# Changing an antibody Fv against a Cro/C1-type HTH protein

The target is a Cro/C1-type HTH DNA-binding domain-containing protein from Filimonas, possibly just one domain of it: MSAGKAKADRGGRNRQKLSYLKAEFEAERITSWNQVFAFYAVSTIAVDLGIHFHTFQKKVKNNRLFTLDELIRFAENINVDHRIIISFATDQVGVKRKEL

The starting Fv, with VH and VL each numbered sequentially: VH: DVQLVESGGGLVQPGGSLRLSCTVSGISLSSDGMTWVRQAPGKGLEYIGYISKVGVAYYADSVKGRFTISKDTSKNTVYLQMNSLRAEDTAVYYCARTAGKTQSLDLWGQGTLVTVSS VL: DIQMTQSPSTLSASVGDRVTITCQSSQNVHDGNYLSWYQQKPGKAPKLLIYWASNLQSGVPSRFSGSGSGTEFTLTISSLQPDDFATYYCAGNFIGPQITFGQGTKLEIK

Structure prediction before any mutation:
């Protein structure tokens, strides 16, 4: 079900949305997962990463749960340098990484 | 006090190389990206490139392949390595902080002059 | 390729005058409002005046204001002061992290 929807959504419109998402990440305008979901649906991301939907939702609420491989593959899926995606995810984790 | 200071400009022959530095004080290079902008004598402002807070660099088509932007966070410094310099690269080179939310250039250095002349 | 065109290229005005400078973009700026205005005096670096089309940067006098969206933008100075004679640039953000500048408008004392 979600795989079929992801394939249809990945056609022309989804490729355009992912290209726009890439540009937004590169400009560093994405600061929340909700902004990501405007371009790349939650269920589609879960399928593309090989993560059960419920598990993906847990990881969105606590980015500490993402593996490095999941973040790197997310970056690859949208053709963005992984350092940008890793920084995005660690920013969601909060205070322990921000302090100087 | 927040300050950006460019250095490393000078006279160089066509085909030569030069490395500019942008030393930052009062802010962290890990917080915001930095943009290089140049201005040829008597001309307007031209975007050259951008380096993100995580060190990923982007370039204007006019300099792509010849210029490299990097940073050294331990020295709080951004570099612009310029290779295969041409006469049209003659300009004052500015570094500027790119505000993350607005993408505007809210802090600028004083500029450093690069002259490419045979 | 993106073009940012300012009008006029040169403007002569007197202290106390109200002046407007326009900026036209060949494409919509990001979100319709990622447009900034800069002031530059000879021998000095540019200074940010306006961001997001209409937001005044901290420390900039309230006589400066910006308006517009999409492809057409205006910088207004409601009552010129001697300190305002300078060159003004608009700049837009589009796809990606680059910024594109207009060619500039020189504001001269009459």
């Amino acid at each position: 079900m979600s795989a079929g929807k992801a394939k249809a959504d990945r056609g022309g419109r989804n490729r355009q949305k992912l290209s726009y998402l890439k540009a937004e990440f590169e400009a560093e305008r994405i600061t929340s997962w909700n902004q990501v979901f405007a371009f790349y649906a939650v269920s589609t991301i879960a399928v593309d990463l090989g993560i059960h939907f419920h598990t993906f939702q847990k990881k969105v609420k606590n980015n500490r749960l993402f593996t490095l491989d999941e973040l790197i593959r997310f970056a690859e899926n949208i053709n963005v340098d992984h350092r940008i995606i890793i920084s995005f995810a660690t920013d969601q984790v909060g205070v322990k990484r921000k302090e100087l | 006090d927040v300050q950006l200071v460019e250095s490393g400009g000078g006279l160089v022959q066509p085909g030569g190389s030069l490395r500019l530095s942008c030393t930052v004080s009062g802010i962290s290079l890990s917080s915001d990206g930095m943009t290089w902008v140049r201005q040829a004598p008597g001309k307007g402002l031209e975007y050259i490139g951008y380096i993100s807070k995580v060190g990923v660099a982007y370039y204007a088509d006019s300099v792509k392949g010849r210029f490299t932007i990097s940073k050294d966070t331990s020295k709080n410094t951004v570099y612009l390595q310029m290779n295969s310099l041409r006469a049209e690269d003659t300009a004052v080179y500015y570094c500027a902080r790119t505000a993350g939310k607005t993408q505007s250039l809210d802090l600028w250095g004083q500029g450093t002059l690069v002259t490419v002349s045979s | 390729d993106i073009q940012m065109t300012q009008s006029p290229s040169t403007l002569s005005a007197s202290v106390g005058d109200r002046v407007t400078i326009t900026c036209q973009s060949s494409q919509n700026v990001h979100d319709g409002n990622y447009l900034s205005w800069y002031q530059q005096k000879p021998g000095k670096a540019p200074k940010l005046l306006i961001y997001w089309a209409s937001n005044l940067q901290s420390g900039v006098p309230s006589r400066f204001s910006g308006s517009g969206s999409g492809t057409e933008f205006t910088l207004t100075i409601s009552s010129l002061q001697p300190d305002d004679f300078a060159t003004y640039y608009c700049a837009g953000n589009f796809i990606g992290p680059q910024i594109t500048f207009g060619q500039g408008t020189k504001l001269e004392i009459k």

All structures here are computed models, and the binding outcomes are predictions drawn from them, not measurements.

## Step 1: VL Ile95 to Glu

Changing VL Ile95 to Glu makes no real difference in silico. The isoleucine, in CDR-L3, rests against Ala23 on a target helix. Glutamate keeps that contact and also reaches target Tyr20. Its methylene groups can presumably stand in for isoleucine, but the charge finds no partner. The starting sequence remains the working design.

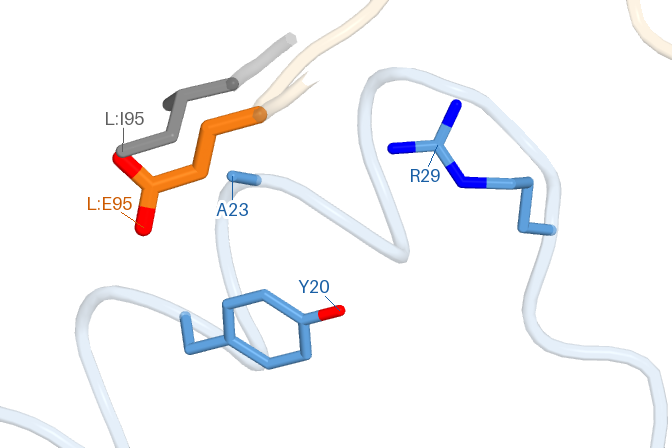
VL Ile95 to Glu with target Tyr20, Ala23 and Arg29, showing the old side chain in gray, the new one in orange and target residues in blue. Dashes in these pictures mark polar contacts in a single prediction; some don't hold up in repeat predictions, and the text doesn't count them.

## Step 2: VH Ser52 to Asp and VL Gly96 to Ala

With VH Ser52 to Asp and VL Gly96 to Ala, the modelled interaction gets much weaker, and the variant has no reliable placement on the target. Ser52, in CDR-H2, grazes target Glu28, so an aspartate could put like charges together. Gly96, in CDR-L3, sits just within reach of target Ala23, Ala27 and Arg29, where even a methyl group might crowd the interface. Either could be responsible, and both are dropped.

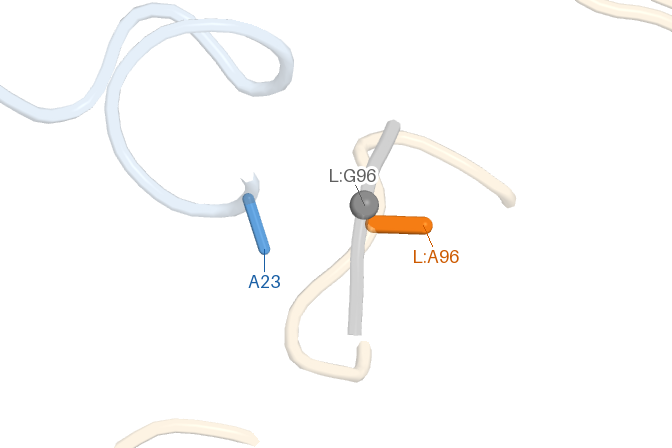
VL Gly96 to Ala beside target Ala23, with the variant laid onto the earlier design's pose.

## Step 3: VH Lys53 to Arg

VH Lys53 to Arg performs about as well as the working design in silico. The CDR-H2 lysine forms a salt bridge with target Asp91. Arginine keeps it, lies against target Glu28 and pairs with its charge, and hydrogen bonds to target Ser87. The broad guanidinium group suits this acidic patch, yet the extra contacts bring no clear predicted gain. Lysine stays for this round.

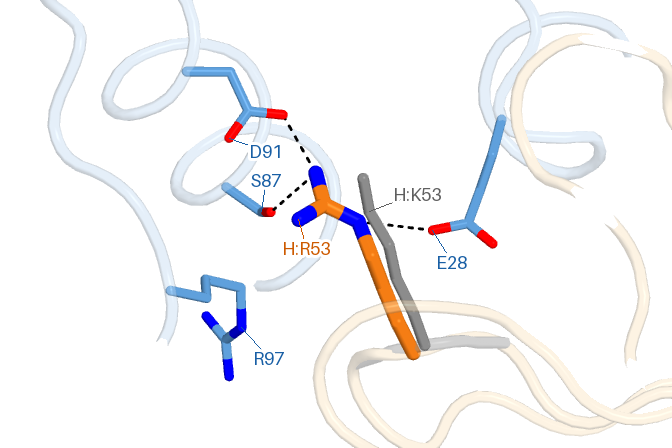
VH Lys53 to Arg among target Glu28, Ser87, Asp91 and Arg97.

## Step 4: VH Ser28 to Leu, VH Val56 to Gln and VL Pro97 to Asn

The combination of VH Ser28 to Leu, VH Val56 to Gln and VL Pro97 to Asn underperforms badly in silico, with no trustworthy binding geometry. Ser28, in CDR-H1, only brushes target Leu100. The other positions are more involved: Val56 in CDR-H2 lies against target Asp81 and Ile84, and Pro97 in CDR-L3 against target Glu26 and Ala27. Replacing those compact nonpolar residues with amides could spoil the fit, though the effects cannot be separated. None is kept.

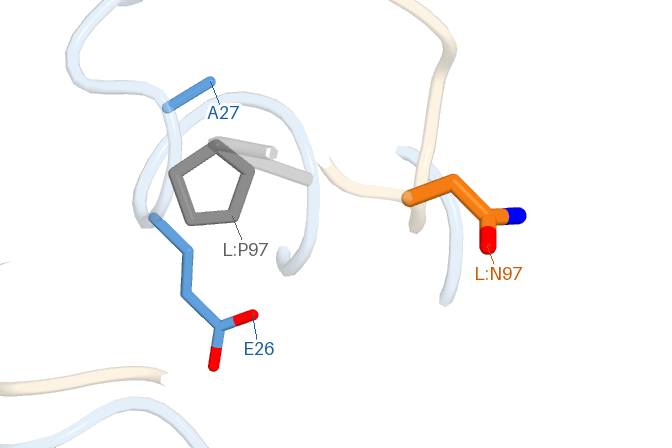
VL Pro97 to Asn near target Glu26 and Ala27, superimposed on the earlier design's pose.

## Step 5: VH Ser31 to Asn and VL Ile95 to Glu

Pairing VH Ser31 to Asn with VL Ile95 to Glu leaves the modelled interaction essentially level. Neither serine nor asparagine makes lasting contact from this CDR-H1 position. VL Glu95 now leans on target Tyr20 and gives up the Ala23 contact that isoleucine had. As in step 1, the position seems to tolerate an acid without benefiting, and the working design is unchanged.

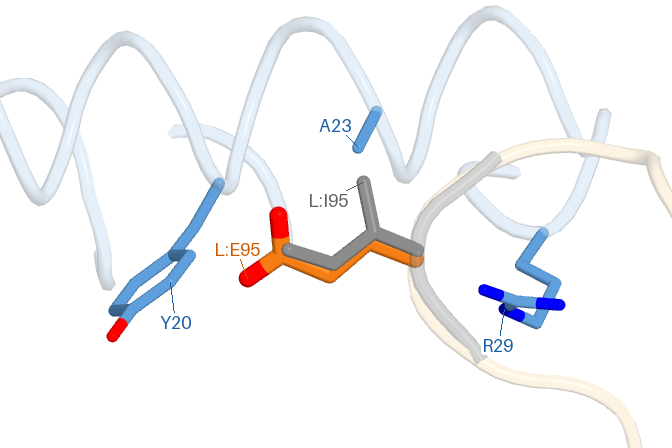
VL Ile95 to Glu, shown with target Tyr20, Ala23 and Arg29.

## Step 6: VH Lys53 to Tyr and VL Gly96 to Arg

VH Lys53 to Tyr together with VL Gly96 to Arg weakens the modelled interaction sharply, and no dependable complex emerges. Tyrosine cannot replace the lysine's salt bridge to target Asp91. Arginine puts a long, positive side chain where glycine lay close to target Ala23, Ala27 and Arg29, risking both crowding and repulsion. Both variants that replace Gly96 fare very poorly, but each carries another suspect change. This pair is discarded.

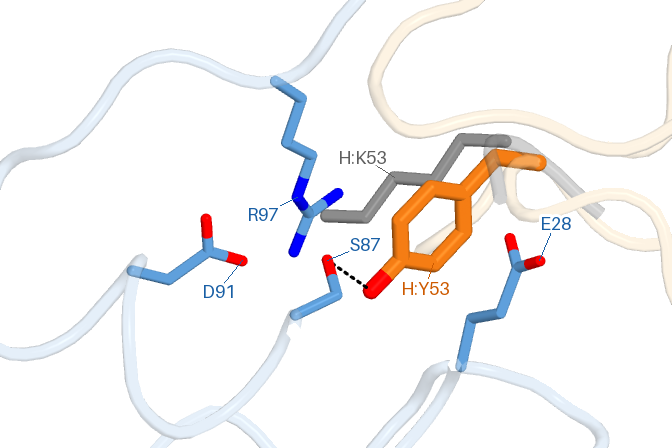
VH Lys53 to Tyr with target Glu28, Ser87, Asp91 and Arg97.

## Step 7: VL Asp31 to Leu

The variant with VL Asp31 to Leu outperforms the working design in silico. The contacts do not explain why: neither residue steadily touches the target from this CDR-L1 position, and nearby VL Tyr34 loses its packing against target Arg29. Removing a negative charge next to VL His30, which hydrogen bonds to target Glu24, might help, but that is conjecture. Leu31 enters the working design.

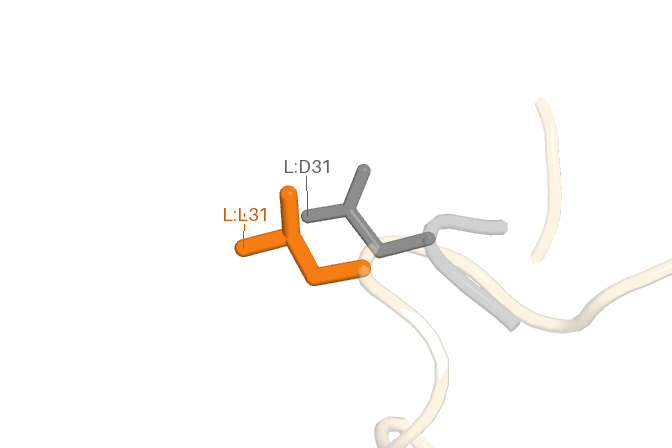
VL Asp31 to Leu, with no target residue close enough to draw.

## Step 8: VH Lys53 to Arg and VL Asn93 to Glu

When VH Lys53 to Arg is combined with VL Asn93 to Glu, the modelled interaction gets stronger. Asn93, in CDR-L3, hardly reaches target Arg29, whereas the longer, negative glutamate forms a salt bridge with it. VH Arg53 trades the lysine's salt bridge to target Asp91 for one to Glu28, which it also holds through a backbone hydrogen bond.

The surrounding contacts shift too. The backbones of VH Val54 and VH Gly100 gain hydrogen bonds to target Glu28 and Arg29 respectively, and VL His30 settles against target Tyr20. Meanwhile VH Tyr50 loses its hydrogen bond to target Glu28, VH Gln103 loses its bond to the target Ala27 backbone, and VH Val54 leaves target Arg83.

The likely benefit is that the adjacent, opposite charges of target Glu28 and Arg29 each have a complementary partner. Arg53 alone was neutral on an earlier background, but Glu93 is never tested alone, so the credit stays with the pair. Both are carried forward.

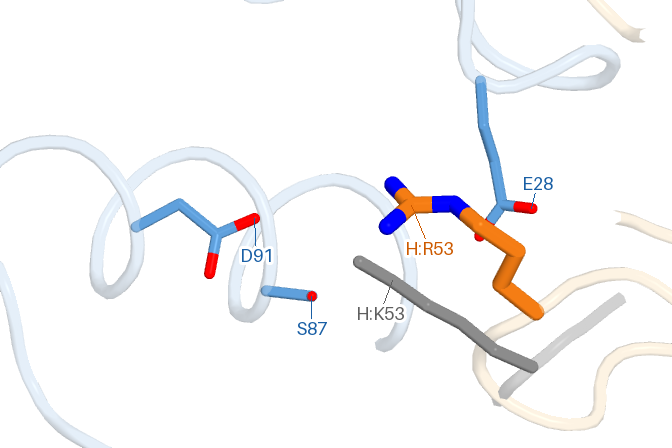
VH Lys53 to Arg alongside target Glu28, Ser87 and Asp91.

## Step 9: VH Ala99 to Leu

On its own, VH Ala99 to Leu underperforms by a wide margin in silico, leaving the binding position uncertain. This CDR-H3 alanine has no steady target contact, so no lost interaction accounts for the result. A larger side chain may, in this background, disturb the neighbouring VH Gly100, whose backbone binds target Arg29. The working design keeps alanine.

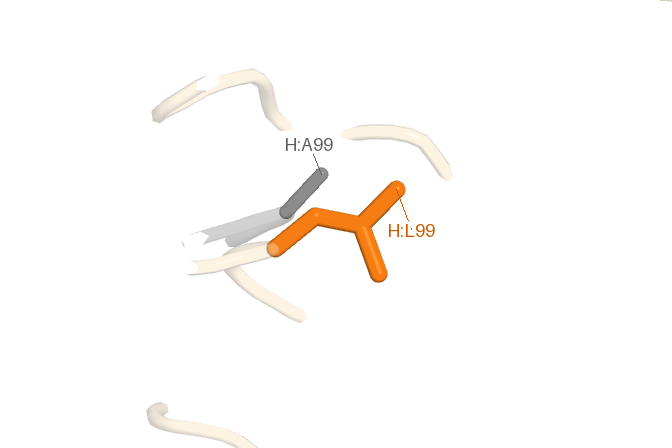
VH Ala99 to Leu, with no target residue within drawing range.

## Step 10: VL Pro97 to Tyr

The modelled interaction becomes far weaker with VL Pro97 to Tyr, and the Fv finds no convincing position on the target. Proline fits against target Glu26 and Ala27 while restraining the CDR-L3 backbone. Tyrosine is much bulkier and lacks that restraint. The asparagine variant in step 4 also did very poorly, albeit with other changes, so proline's particular shape probably matters. Pro97 stays.

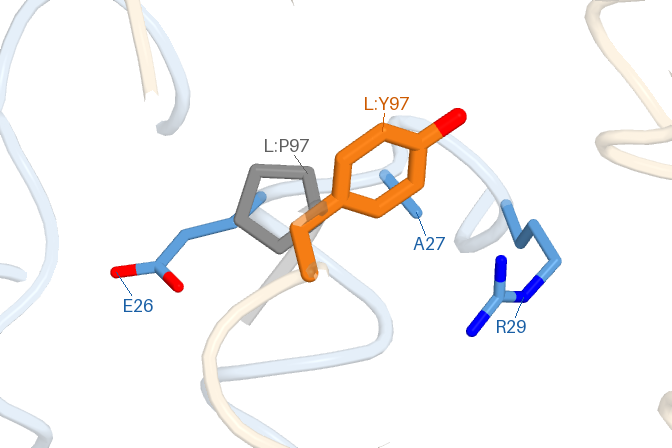
VL Pro97 to Tyr next to target Glu26, Ala27 and Arg29.

## Step 11: VH Ser31 to Leu and VH Ala99 to Leu

VH Ser31 to Leu plus VH Ala99 to Leu heavily underperforms the working design in silico, without a credible complex. Neither original residue, in CDR-H1 and CDR-H3 respectively, holds on to the target. Leu99 alone gave a similar result, so all this shows about Leu31 is that it offers no rescue. Neither is retained.

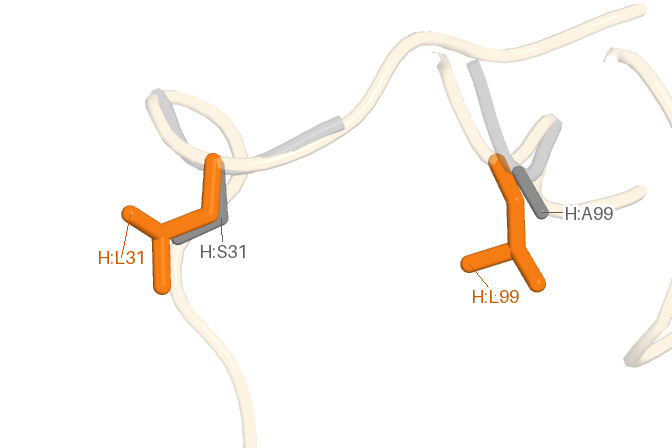
VH Ser31 to Leu and VH Ala99 to Leu, laid onto the earlier design's pose, with no target residue near enough to show.

## Step 12: VH Ser30 to Asn, VH Ala99 to Leu and VL Asn33 to Arg

Together, VH Ser30 to Asn, VH Ala99 to Leu and VL Asn33 to Arg strengthen the modelled interaction. None of the old residues has a steady target contact. Among the new ones, only Asn30 in CDR-H1 reaches the target, lightly touching Arg97 and Glu99 near its C terminus. Leu99 and the CDR-L1 Arg33 make no lasting contact.

That is too little to explain the gain. Leu99 is acceptable here despite steps 9 and 11, so its effect appears to depend on the rest of the sequence, perhaps through loop shape. All three changes join the working design as a set.

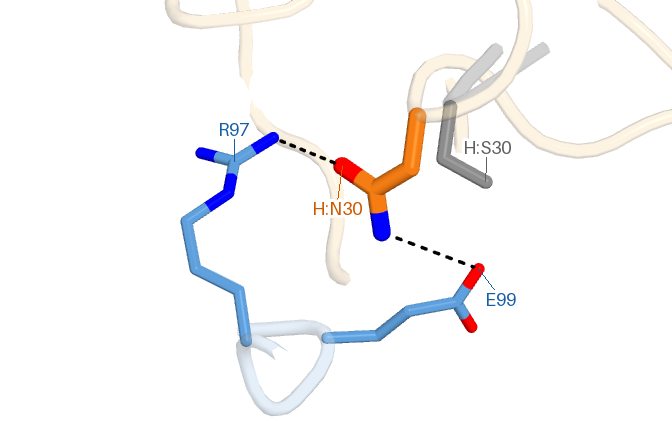
VH Ser30 to Asn with target Arg97 and Glu99.

## Step 13: VH Thr102 to Pro

Changing VH Thr102 to Pro weakens the modelled interaction. The CDR-H3 threonine has no regular contact with the target, while proline lies against target Arg29. However, the hydrogen bonds to Arg29 from the VH Gly100 backbone and VH Gln103 disappear, as does the bond from the VH Val54 backbone to target Glu28.

In exchange, VH Tyr50 hydrogen bonds to target Glu28, VH Arg53 packs against that residue, and VH Val54 touches target Arg83 again. Proline plausibly bends CDR-H3 out of its hydrogen-bonding arrangement, and the new contacts do not make up for it. Threonine is kept.

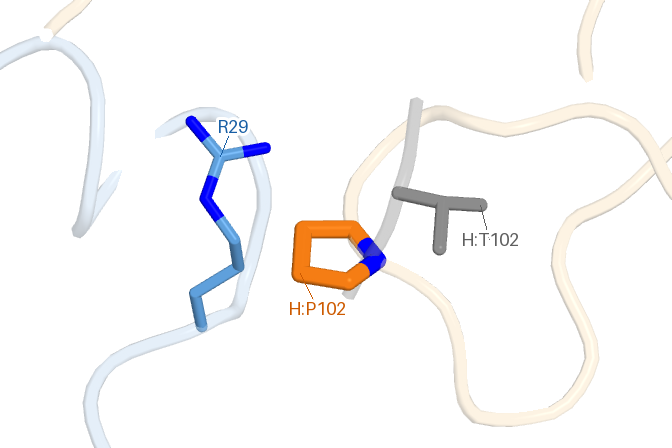
VH Thr102 to Pro beside target Arg29.

## Step 14: VH Asp32 to Arg and VH Val56 to Ile

A variant carrying VH Asp32 to Arg and VH Val56 to Ile underperforms in silico. The CDR-H1 charge reversal creates no steady contact, and Ile56 covers the same target residues as valine now does: Asp81, Arg83 and Ile84. The differences lie elsewhere. VH Val54 comes off target Ile84, and VH Gly100 and Gln103 again lose their hydrogen bonds to target Arg29, with Gln103 resting on target Ala27 instead. Either change might shift the loops, and neither is adopted.

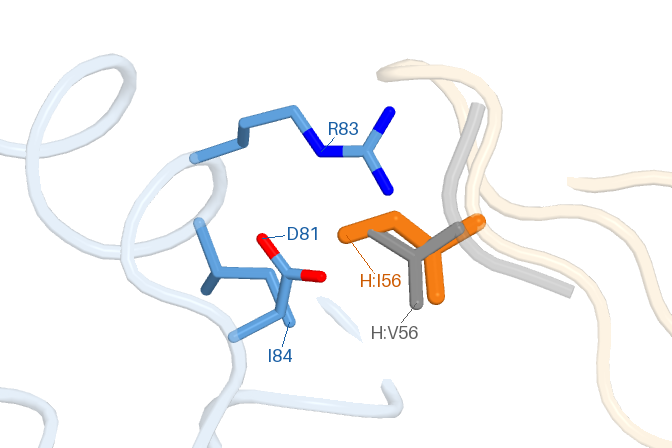
VH Val56 to Ile against target Asp81, Arg83 and Ile84.

## Step 15: VH Val56 to Ile, VH Gly100 to Phe and VH Gln103 to Asn

With VH Val56 to Ile, VH Gly100 to Phe and VH Gln103 to Asn, the modelled interaction gets weaker. Ile56 again keeps valine's partners. In CDR-H3, Phe100 lies against target Glu28 and Thr31 but lacks glycine's backbone hydrogen bond to Arg29. The shorter Asn103 touches target Ala27 instead of bonding to Arg29.

VL His30 also lets go of target Arg29, and the VH Val54 backbone releases target Glu28. Glu28 picks up a hydrogen bond from VH Tyr50, packing from VH Arg53 and a backbone-to-backbone bond with VH Lys101. The loss of bonds around Arg29 probably outweighs these gains, though no single change can be blamed. The working design stands.

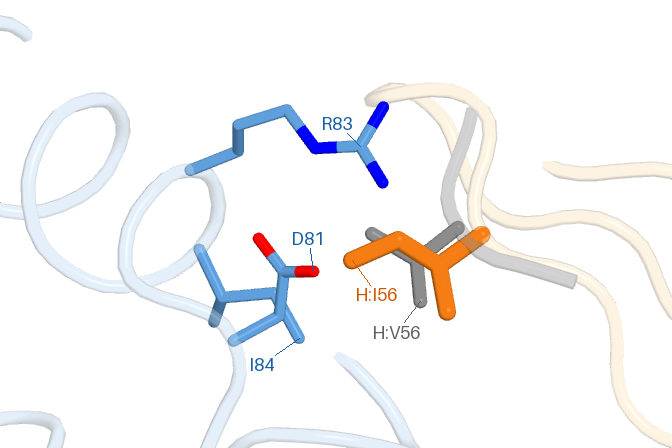
VH Val56 to Ile, drawn with target Asp81, Arg83 and Ile84.

## The resulting design

The best design overall comes from step 12 and far outperforms the start in silico, although its predicted interface is only moderately certain. It carries VH Asn30, Arg53 and Leu99, and VL Leu31, Arg33 and Glu93.

Its sequence is: VH: DVQLVESGGGLVQPGGSLRLSCTVSGISLNSDGMTWVRQAPGKGLEYIGYISRVGVAYYADSVKGRFTISKDTSKNTVYLQMNSLRAEDTAVYYCARTLGKTQSLDLWGQGTLVTVSS VL: DIQMTQSPSTLSASVGDRVTITCQSSQNVHLGRYLSWYQQKPGKAPKLLIYWASNLQSGVPSRFSGSGSGTEFTLTISSLQPDDFATYYCAGEFIGPQITFGQGTKLEIK

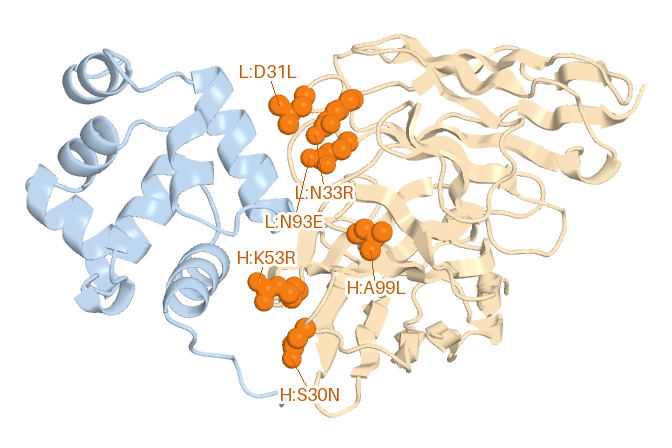
The whole final complex, with the target in pale blue, the binder in pale orange and side chains that differ from the start as orange spheres.

## What this target wants from a binder

Above all, the predictions favor polar partners for the target loop at Glu28 and Arg29. Glu28 takes a positive side chain, VH Arg53, which also reaches target Asp91 in the final model, along with backbone hydrogen bonds from Arg53 and VH Val54. Arg29 takes an acid at VL 93, hydrogen bonds from VL His30, VH Gln103 and the VH Gly100 backbone, and aromatic packing from VL Tyr34.

Around that centre, the models favor close-fitting side chains. VL Pro97 and VH Tyr58 cover target Glu26, with Pro97 also on Ala27. VL His30 bonds to target Glu24 and, with VL Leu31, lies against Tyr20 in the final model. The small hydrophobic VH Val54 and Val56 sit on target Ile84, with Val56 extending to Asp81 and Arg83. At the edge, VH Ser28 and framework VH Ser74 hydrogen bond to target Glu99 and Leu100 respectively.

The predictions argue against replacing VL Pro97 and against trading the hydrogen bonds at target Arg29 for packing. Enlarging VL Gly96, placing an acid at VH 52 and removing the charge at VH 53 all look risky, though each is seen only in combination. VL 95 accepts either isoleucine or glutamate, while leucine at VH 99 is favored only in the company of VH Asn30 and VL Arg33.